Antibody variants against the bacterial phosphocarrier protein HPr

The target, HPr: MPTHKAVVTASVGLHARPAAVFVRAVTDTGLPVTIAKAGISGVDARSLLQVMAADFHHGCEVELGVNETALNGPASHQEAREALKDLAGLLESQGAP

The starting Fv, its heavy (HC) and light (LC) chains each numbered sequentially: VH: QVQLQESGPGLVKPSETLSLTCTVSGFSLSDDLWHWVRQAPGKGLEWLGVIIYSGETRYNTPFTSRLTISVDTSKNQFSLKLSSVTAADTAVYYCARTSFDDNDHWGQGTLVTVSS VL: EIVLTQSPDFQSVTPKEKVTITCRASQSVSKKLHWYQQKPDQSPKLLIKHADELVSGIPSRFSGSGSGTDFTLTINSLEAEDAATYYCQQWKGAKATFGQGTKLEIK

Folding the sequences together gives this model.
Amino acid sequence: MPTHKAVVTASVGLHARPAAVFVRAVTDTGLPVTIAKAGISGVDARSLLQVMAADFHHGCEVELGVNETALNGPASHQEAREALKDLAGLLESQGAP
Amino acid sequence: QVQLQESGPGLVKPSETLSLTCTVSGFSLSDDLWHWVRQAPGKGLEWLGVIIYSGETRYNTPFTSRLTISVDTSKNQFSLKLSSVTAADTAVYYCARTSFDDNDHWGQGTLVTVSS
Amino acid sequence: EIVLTQSPDFQSVTPKEKVTITCRASQSVSKKLHWYQQKPDQSPKLLIKHADELVSGIPSRFSGSGSGTDFTLTINSLEAEDAATYYCQQWKGAKATFGQGTKLEIK
């Protein structure tokens, strides 16, 4: 099952504009991406209100994942891994000066 | 120019359903957060809930059993239904928009009185 | 539920003075705290977003500060038109609550 770790770098956390930008990027992948942190079951990263409600604060380490049922064979797993890497990069770029 | 206008009956009988509509002009419902807020006479502001254009909602906890917020993107409107009303639900009801990048916008408010 | 407690509840103030209103959250809201002004018979008006960001078109005599649980709205050199009720509002977890309000009157 593809997963990728990332750190939330936006100063407001994954909230407001940073959250909206991230959720749009997830939706554009066409994949059922989940986002999780310690103590929280993964939430649907396609849902803006669920992402904001989960309170992924600045500095939070998260794990992105794709539901295995959305994947069919090695090529789709590779596409998912690359999509998660790009999304992790997005989360880590939202705090850059 | 973005404008929000509340509309609906100003008088509702106890135990019935309060129903309001917010008509939005000058902007579409996409990408923003759309709120209902109320204020009982002489009291503070009370947030009721939020909806986004997809129909996804969050409600203030005391209202989860009585409150429904819905959206009609074809009419550029969002709506509130509050069931089983009592005199305690008498208030000015505001619809409001929050944008992540802009100032927010509020309707002028509409008084709803719950009385026999 | 996150409770916001404002202080004071009411203040009668002299024009040109500095006014400070505080808002304390029952748990950390980071910088997801906003300030509204409401004049009698008017809709609320956003003054400060994200604790310290002055909204476009709001006079520079208004400022905000704080993070976590303790927040302050400051009015430098109060004007007569600033007589209003002021609310803090938090927006953590995609749910909002308002403080109980602080009413300012002009002496």

Every structure and binding outcome here is a computed prediction, not a measurement.

HC T57 only grazes target L49. Is HC T57V predicted to be affinity-enhancing, affinity-reducing or affinity-neutral? Affinity-neutral, so the starting design stays. Valine grazes the same leucine, which suggests that the threonine hydroxyl adds little.

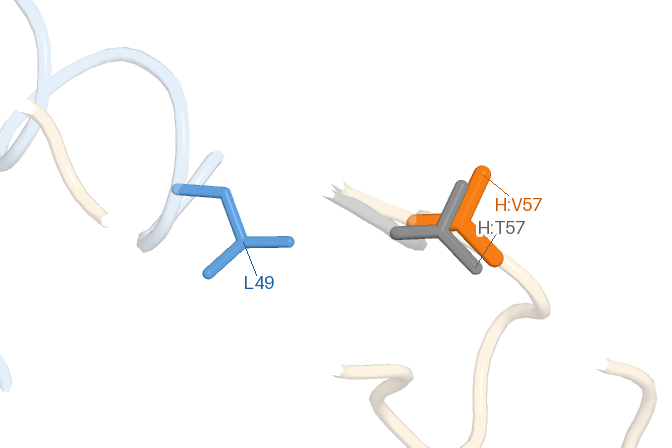
HC T57V beside target L49, with the old side chain gray, the new one orange and the target blue. Only one of the repeated predictions is pictured each time, with dashes for its possible hydrogen bonds; the text follows the consensus of the predictions, so the two can differ.

HC E56 hydrogen-bonds to target S47 and rests against L49. If we swap in HC E56H/T57V, does the modelled hold change? Yes, it weakens, and no reliable pose emerges. Since T57V alone is neutral, losing the glutamate is the likely cause.

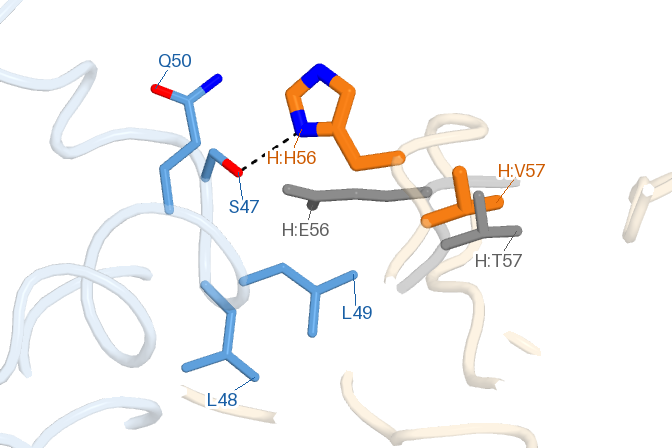
HC E56H/T57V with target S47, L48, L49 and Q50.

LC K92 forms a salt bridge with target D55. Is the binder improved by HC E56A/LC K92R, which also replaces the partner of target S47? It appears not; predicted binding worsens, and the pose is uncertain. Arginine keeps the charge whereas alanine cannot keep the hydrogen bond, but neither mutation is tested alone.

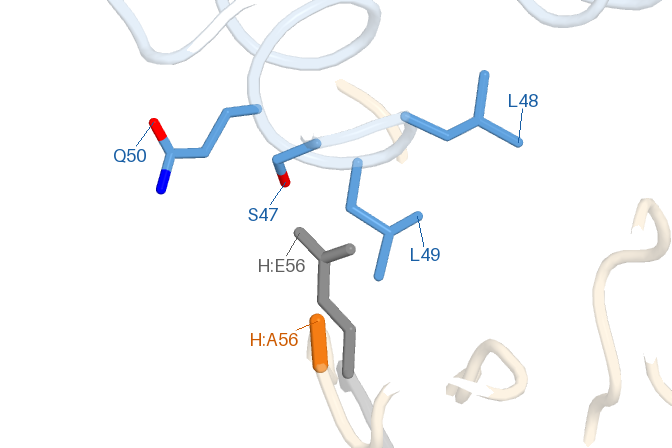
HC E56A with target S47, L48, L49 and Q50.

Would HC E56L, at that same contact with target S47 and L49, be expected to bind less well than the start? Yes, less well, with no dependable pose. Leucine offers bulk but no hydrogen-bond acceptor, so the position probably needs the carboxylate.

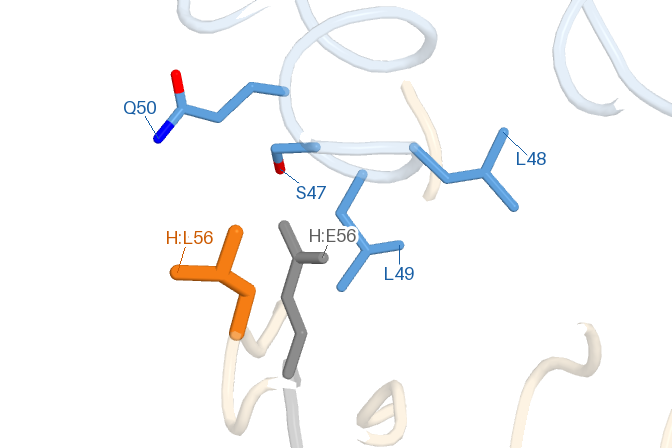
HC E56L with target S47, L48, L49 and Q50.

Is predicted binding better after LC K92A, which removes that lysine's salt bridge to target D55? Better, yes, and this becomes the best design so far. Alanine just brushes target H15 and M52, and the pose shifts. HC L33 and I52 now meet target L48, while HC R97 nears the like-charged target R17. HC R58 loses its hydrogen bond to the target L49 backbone, and HC F100 leaves target R17 and A20. The new hydrophobic packing may outweigh these costs.

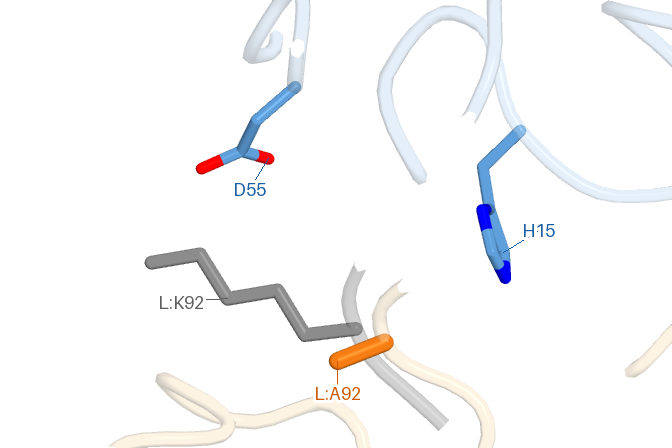
LC K92A with target H15 and D55.

HC L33 sits against target A16, A20 and L48. Is HC L33W predicted to enhance affinity, reduce it or leave it alone? To reduce it greatly. No trustworthy pose results; the indole may be too large for this patch.

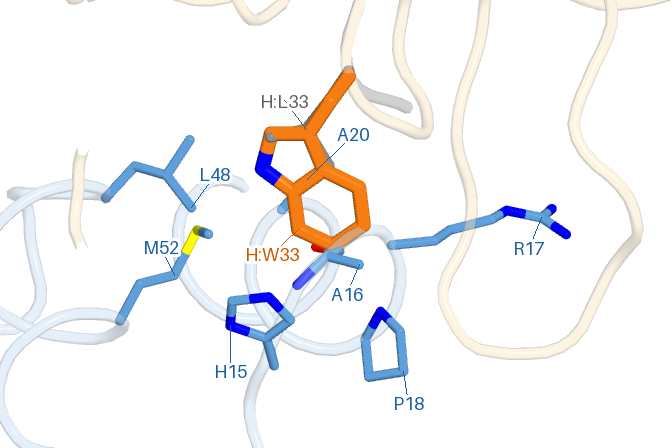
HC L33W laid onto the earlier pose, near target A16, A20, L48 and M52.

LC A94 touches target L49. If we swap in LC A94W, does the modelled binder hold on any differently? Yes, it loses some hold. Tryptophan only skims target A53, while HC L33 parts from target L48 and LC H50 from target V12. The added bulk seems to disturb the fit elsewhere.

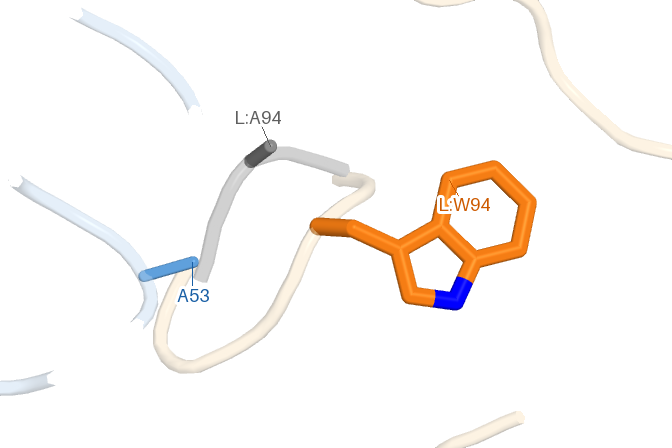
LC A94W near target A53, with the old binder laid onto the new pose.

HC R58 lies against target L49, while LC W91 contacts target A16 and M52 and hydrogen-bonds through its backbone to H15. Is the binder improved by HC R58A/LC W91F? It appears not; predicted binding is about the same, and the pair is not kept. Alanine scarcely reaches target L49, and phenylalanine makes no lasting contact. Packing on target L48 and V12 is also lost, but HC R97 leaves target R17. The contacts do not readily explain this tolerance.

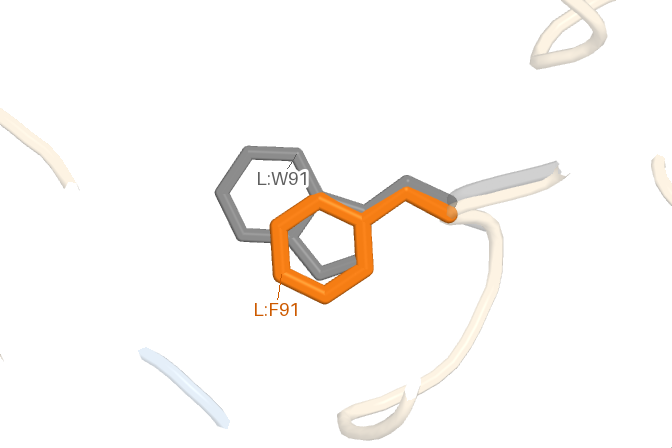
LC W91F, with the old binder laid onto the new pose and no target residue close enough to draw.

LC K32 leans on target H15 and forms a salt bridge with D55. Would LC K32E be expected to bind less well than the best design so far? Yes, less well. The pose is unresolved, but glutamate would presumably repel the aspartate that lysine attracts.

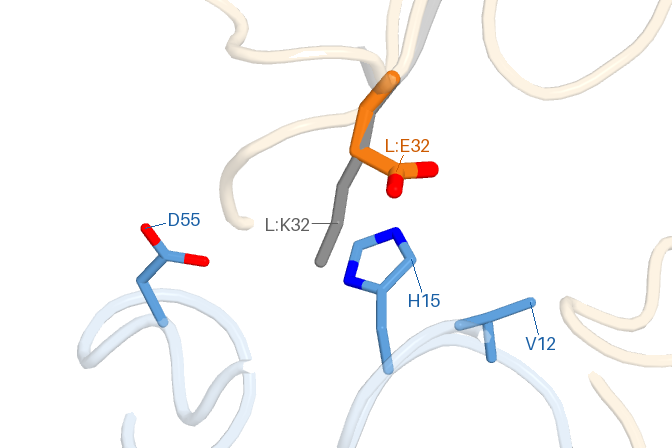
LC K32E laid onto the earlier pose, with target V12, H15 and D55.

HC D31 makes a salt bridge with target R24, and LC H50 touches target V12. Is computed binding better after HC D31A/LC H50L, or not? Not better; essentially unchanged, so neither is kept. Leucine retains the V12 contact, while alanine only grazes target R17 and A20. That salt bridge looks dispensable.

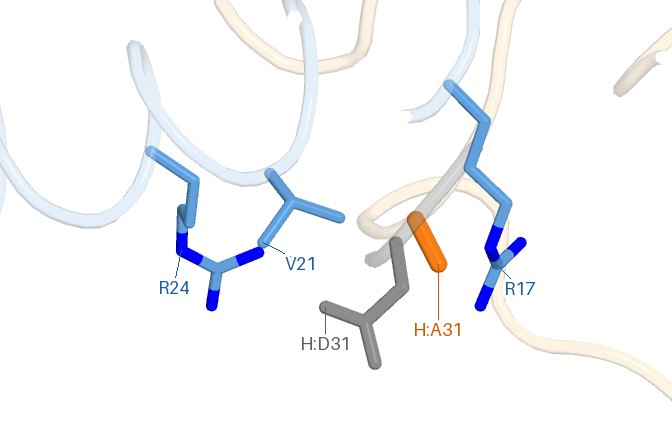
HC D31A with target R17, V21 and R24.

HC L33W/LC K32Q alters both the packing on target A16, A20 and L48 and the contacts with target H15 and D55. How should its predicted effect be categorised? Strongly affinity-reducing, with no settled pose. L33W alone is already very damaging, so the glutamine's share is unknown.

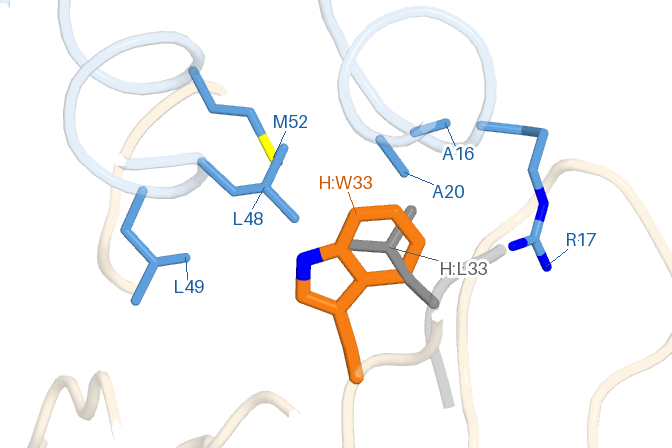
HC L33W among target A16, A20, L48 and M52.

HC R97 lies near target R17, another positive charge. If we swap in HC R97Q, does the modelled hold change? Not really, and arginine stays. Glutamine makes no consistent target contact, so the repulsion it removes is probably minor.

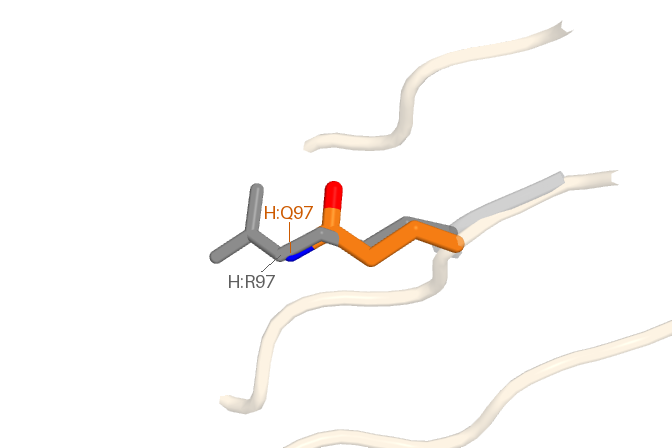
HC R97Q, with the old binder laid onto the new pose and no target residue in range.

Is the binder improved by HC R58H, where arginine rests on target L49? It appears not; predicted binding worsens, and the pose is unreliable. Alanine is tolerated here alongside LC W91F, so an ill-fitting ring is a likelier cause than the missing arginine.

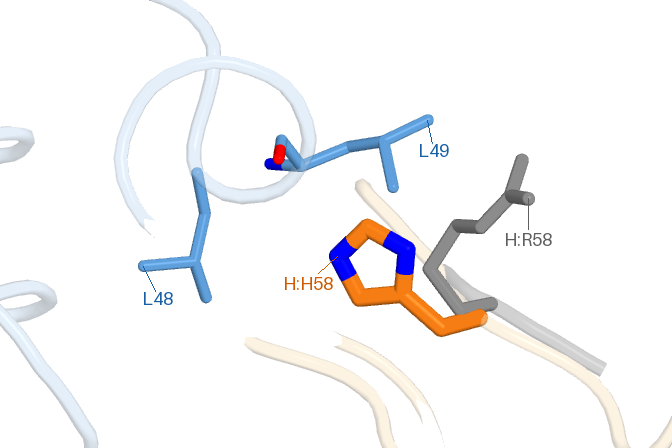
HC R58H with target L48 and L49.

LC G93 hardly reaches target H15 and M52, while HC L33 covers target A16, A20 and L48. Would HC L33F/LC G93K bind less well than the best design so far? No, it is predicted to bind far better, and both mutations carry forward. Phenylalanine spans target A16, L48, L49 and M52, and lysine lies along target A53 and D55. HC I52 gains target L49, and HC F100 gains packing and a backbone hydrogen bond with target R17. HC R97 moves away from that arginine, and LC H50 loses target V12. A single ring may fill a patch that tryptophan overcrowds, and lysine may suit the nearby acid, but the credit cannot be divided.

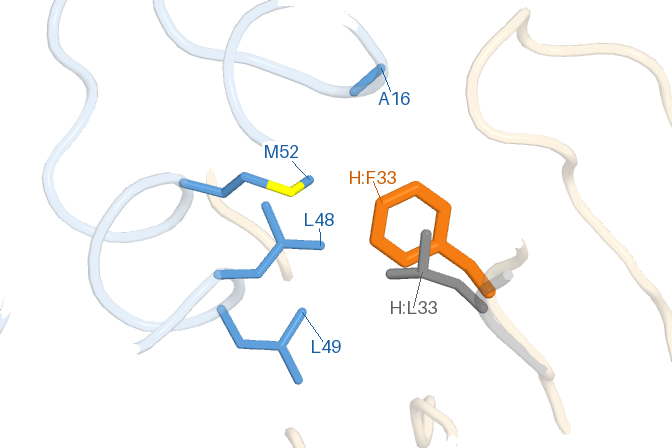
HC L33F with target A16, L48, L49 and M52, the old binder laid onto the new pose.

LC K32 now hydrogen-bonds to the target V12 backbone as well as engaging H15 and D55. Is predicted binding better after LC K32D, or not? Not; it is far worse. Aspartate merely brushes target H15 and A16. HC F100 gains target A16, but HC F33 loses target A16, L49 and M52. As with glutamate, a negative charge near target D55 is the probable trouble.

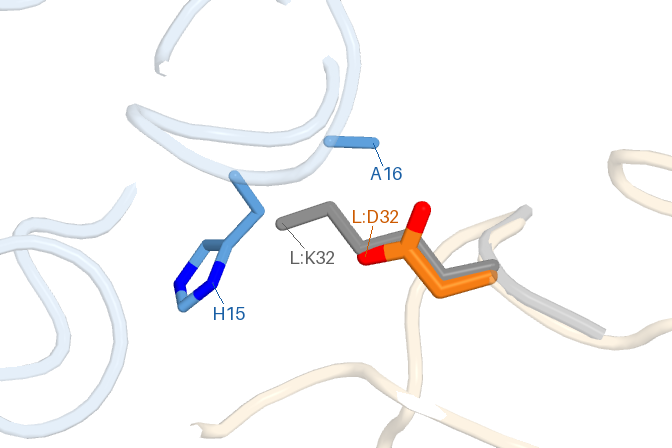
LC K32D with target H15 and A16, the old binder laid onto the new pose.

HC R58 contacts target L49, and LC K93 contacts target A53 and D55. Is HC R58F/LC K93N predicted to be affinity-enhancing, affinity-reducing or affinity-neutral? Sharply affinity-reducing, and the candidate cannot be placed with confidence. Another ring at HC 58, the loss of lysine's reach and charge, or both could be responsible.

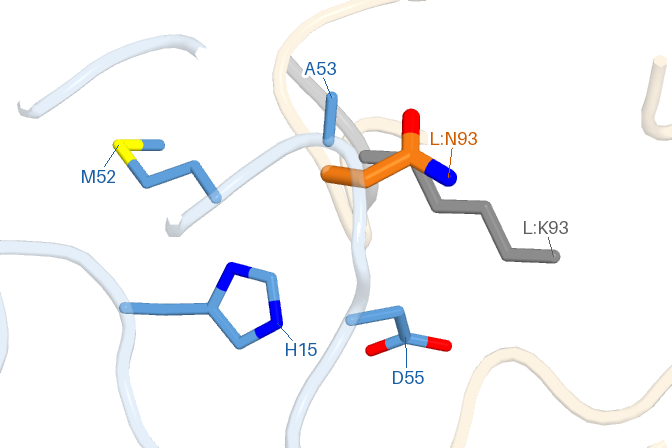
LC K93N with target H15, M52, A53 and D55.

HC E56 still hydrogen-bonds to target S47 and presses against both it and L49. If we swap HC E56L into the present design, does the modelled hold change? Yes, it weakens greatly, leaving no clear pose. The newer contacts apparently cannot stand in for this glutamate.

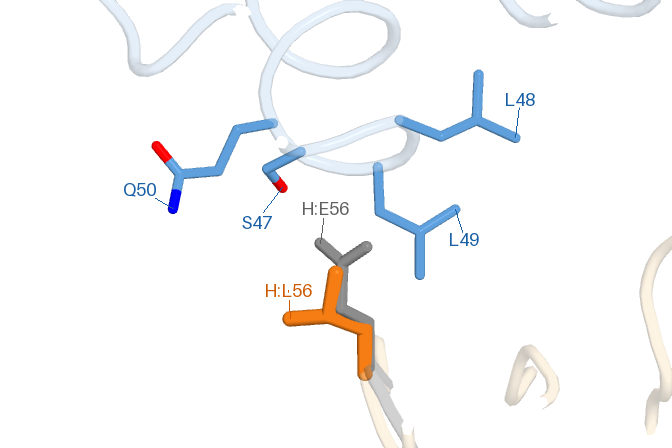
HC E56L laid onto the earlier pose, with target S47, L48, L49 and Q50.

HC F100 touches target R17, A20 and L48, and its backbone hydrogen-bonds to that of R17. Is predicted binding better after HC F100L, or not? Better, yes, and the mutation is kept. Leucine preserves the hydrogen bond and the R17 and A20 contacts but gives up L48, and LC W91 loses its backbone bond to target H15. A smaller side chain may fit more easily, though the contacts do not explain the gain.

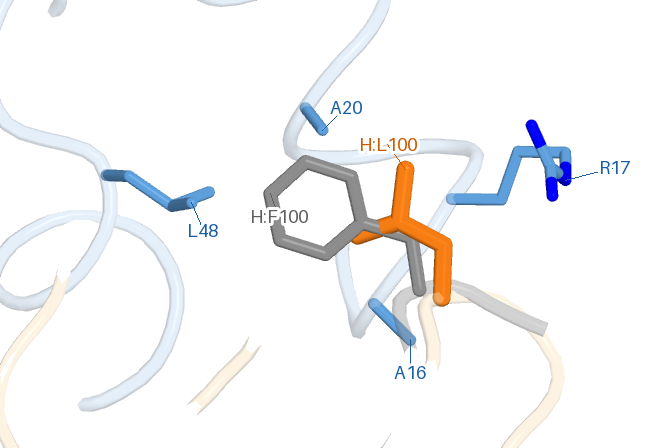
HC F100L with target A16, R17, A20 and L48.

The best design overall carries HC L33F/F100L and LC K92A/G93K, and is predicted to bind far better than the start, with a confidently modelled interface: VH: QVQLQESGPGLVKPSETLSLTCTVSGFSLSDDFWHWVRQAPGKGLEWLGVIIYSGETRYNTPFTSRLTISVDTSKNQFSLKLSSVTAADTAVYYCARTSLDDNDHWGQGTLVTVSS VL: EIVLTQSPDFQSVTPKEKVTITCRASQSVSKKLHWYQQKPDQSPKLLIKHADELVSGIPSRFSGSGSGTDFTLTINSLEAEDAATYYCQQWAKAKATFGQGTKLEIK

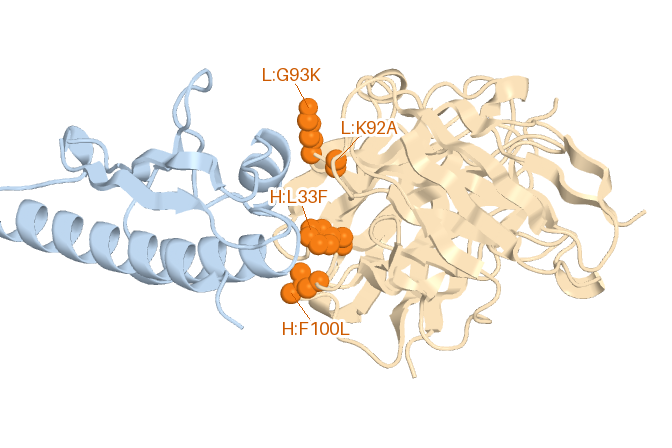
The final complex, with HPr pale blue, the binder pale orange and side chains that differ from the start as orange spheres.

The predictions favor hydrophobic cover over the target's helical L48, L49 and M52, flanked by polar anchors. Phenylalanine at HC 33 supplies that cover together with HC I52 and a small LC A94. The best-supported anchors are glutamate at HC 56, facing target S47 and the L49 backbone, and lysine at LC 32, facing target D55. Leucine is preferred to phenylalanine at HC 100, against target R17 and A20. Alanine is preferred to lysine at LC 92, while lysine at LC 93 is favored in combination with HC F33. HC D101 pairs with target R17 and HC D102 hydrogen-bonds to target H15, though neither is varied here.

The predictions disfavor tryptophan at HC 33 or LC 94, acids at LC 32, replacing HC E56, and probably rings at HC 58.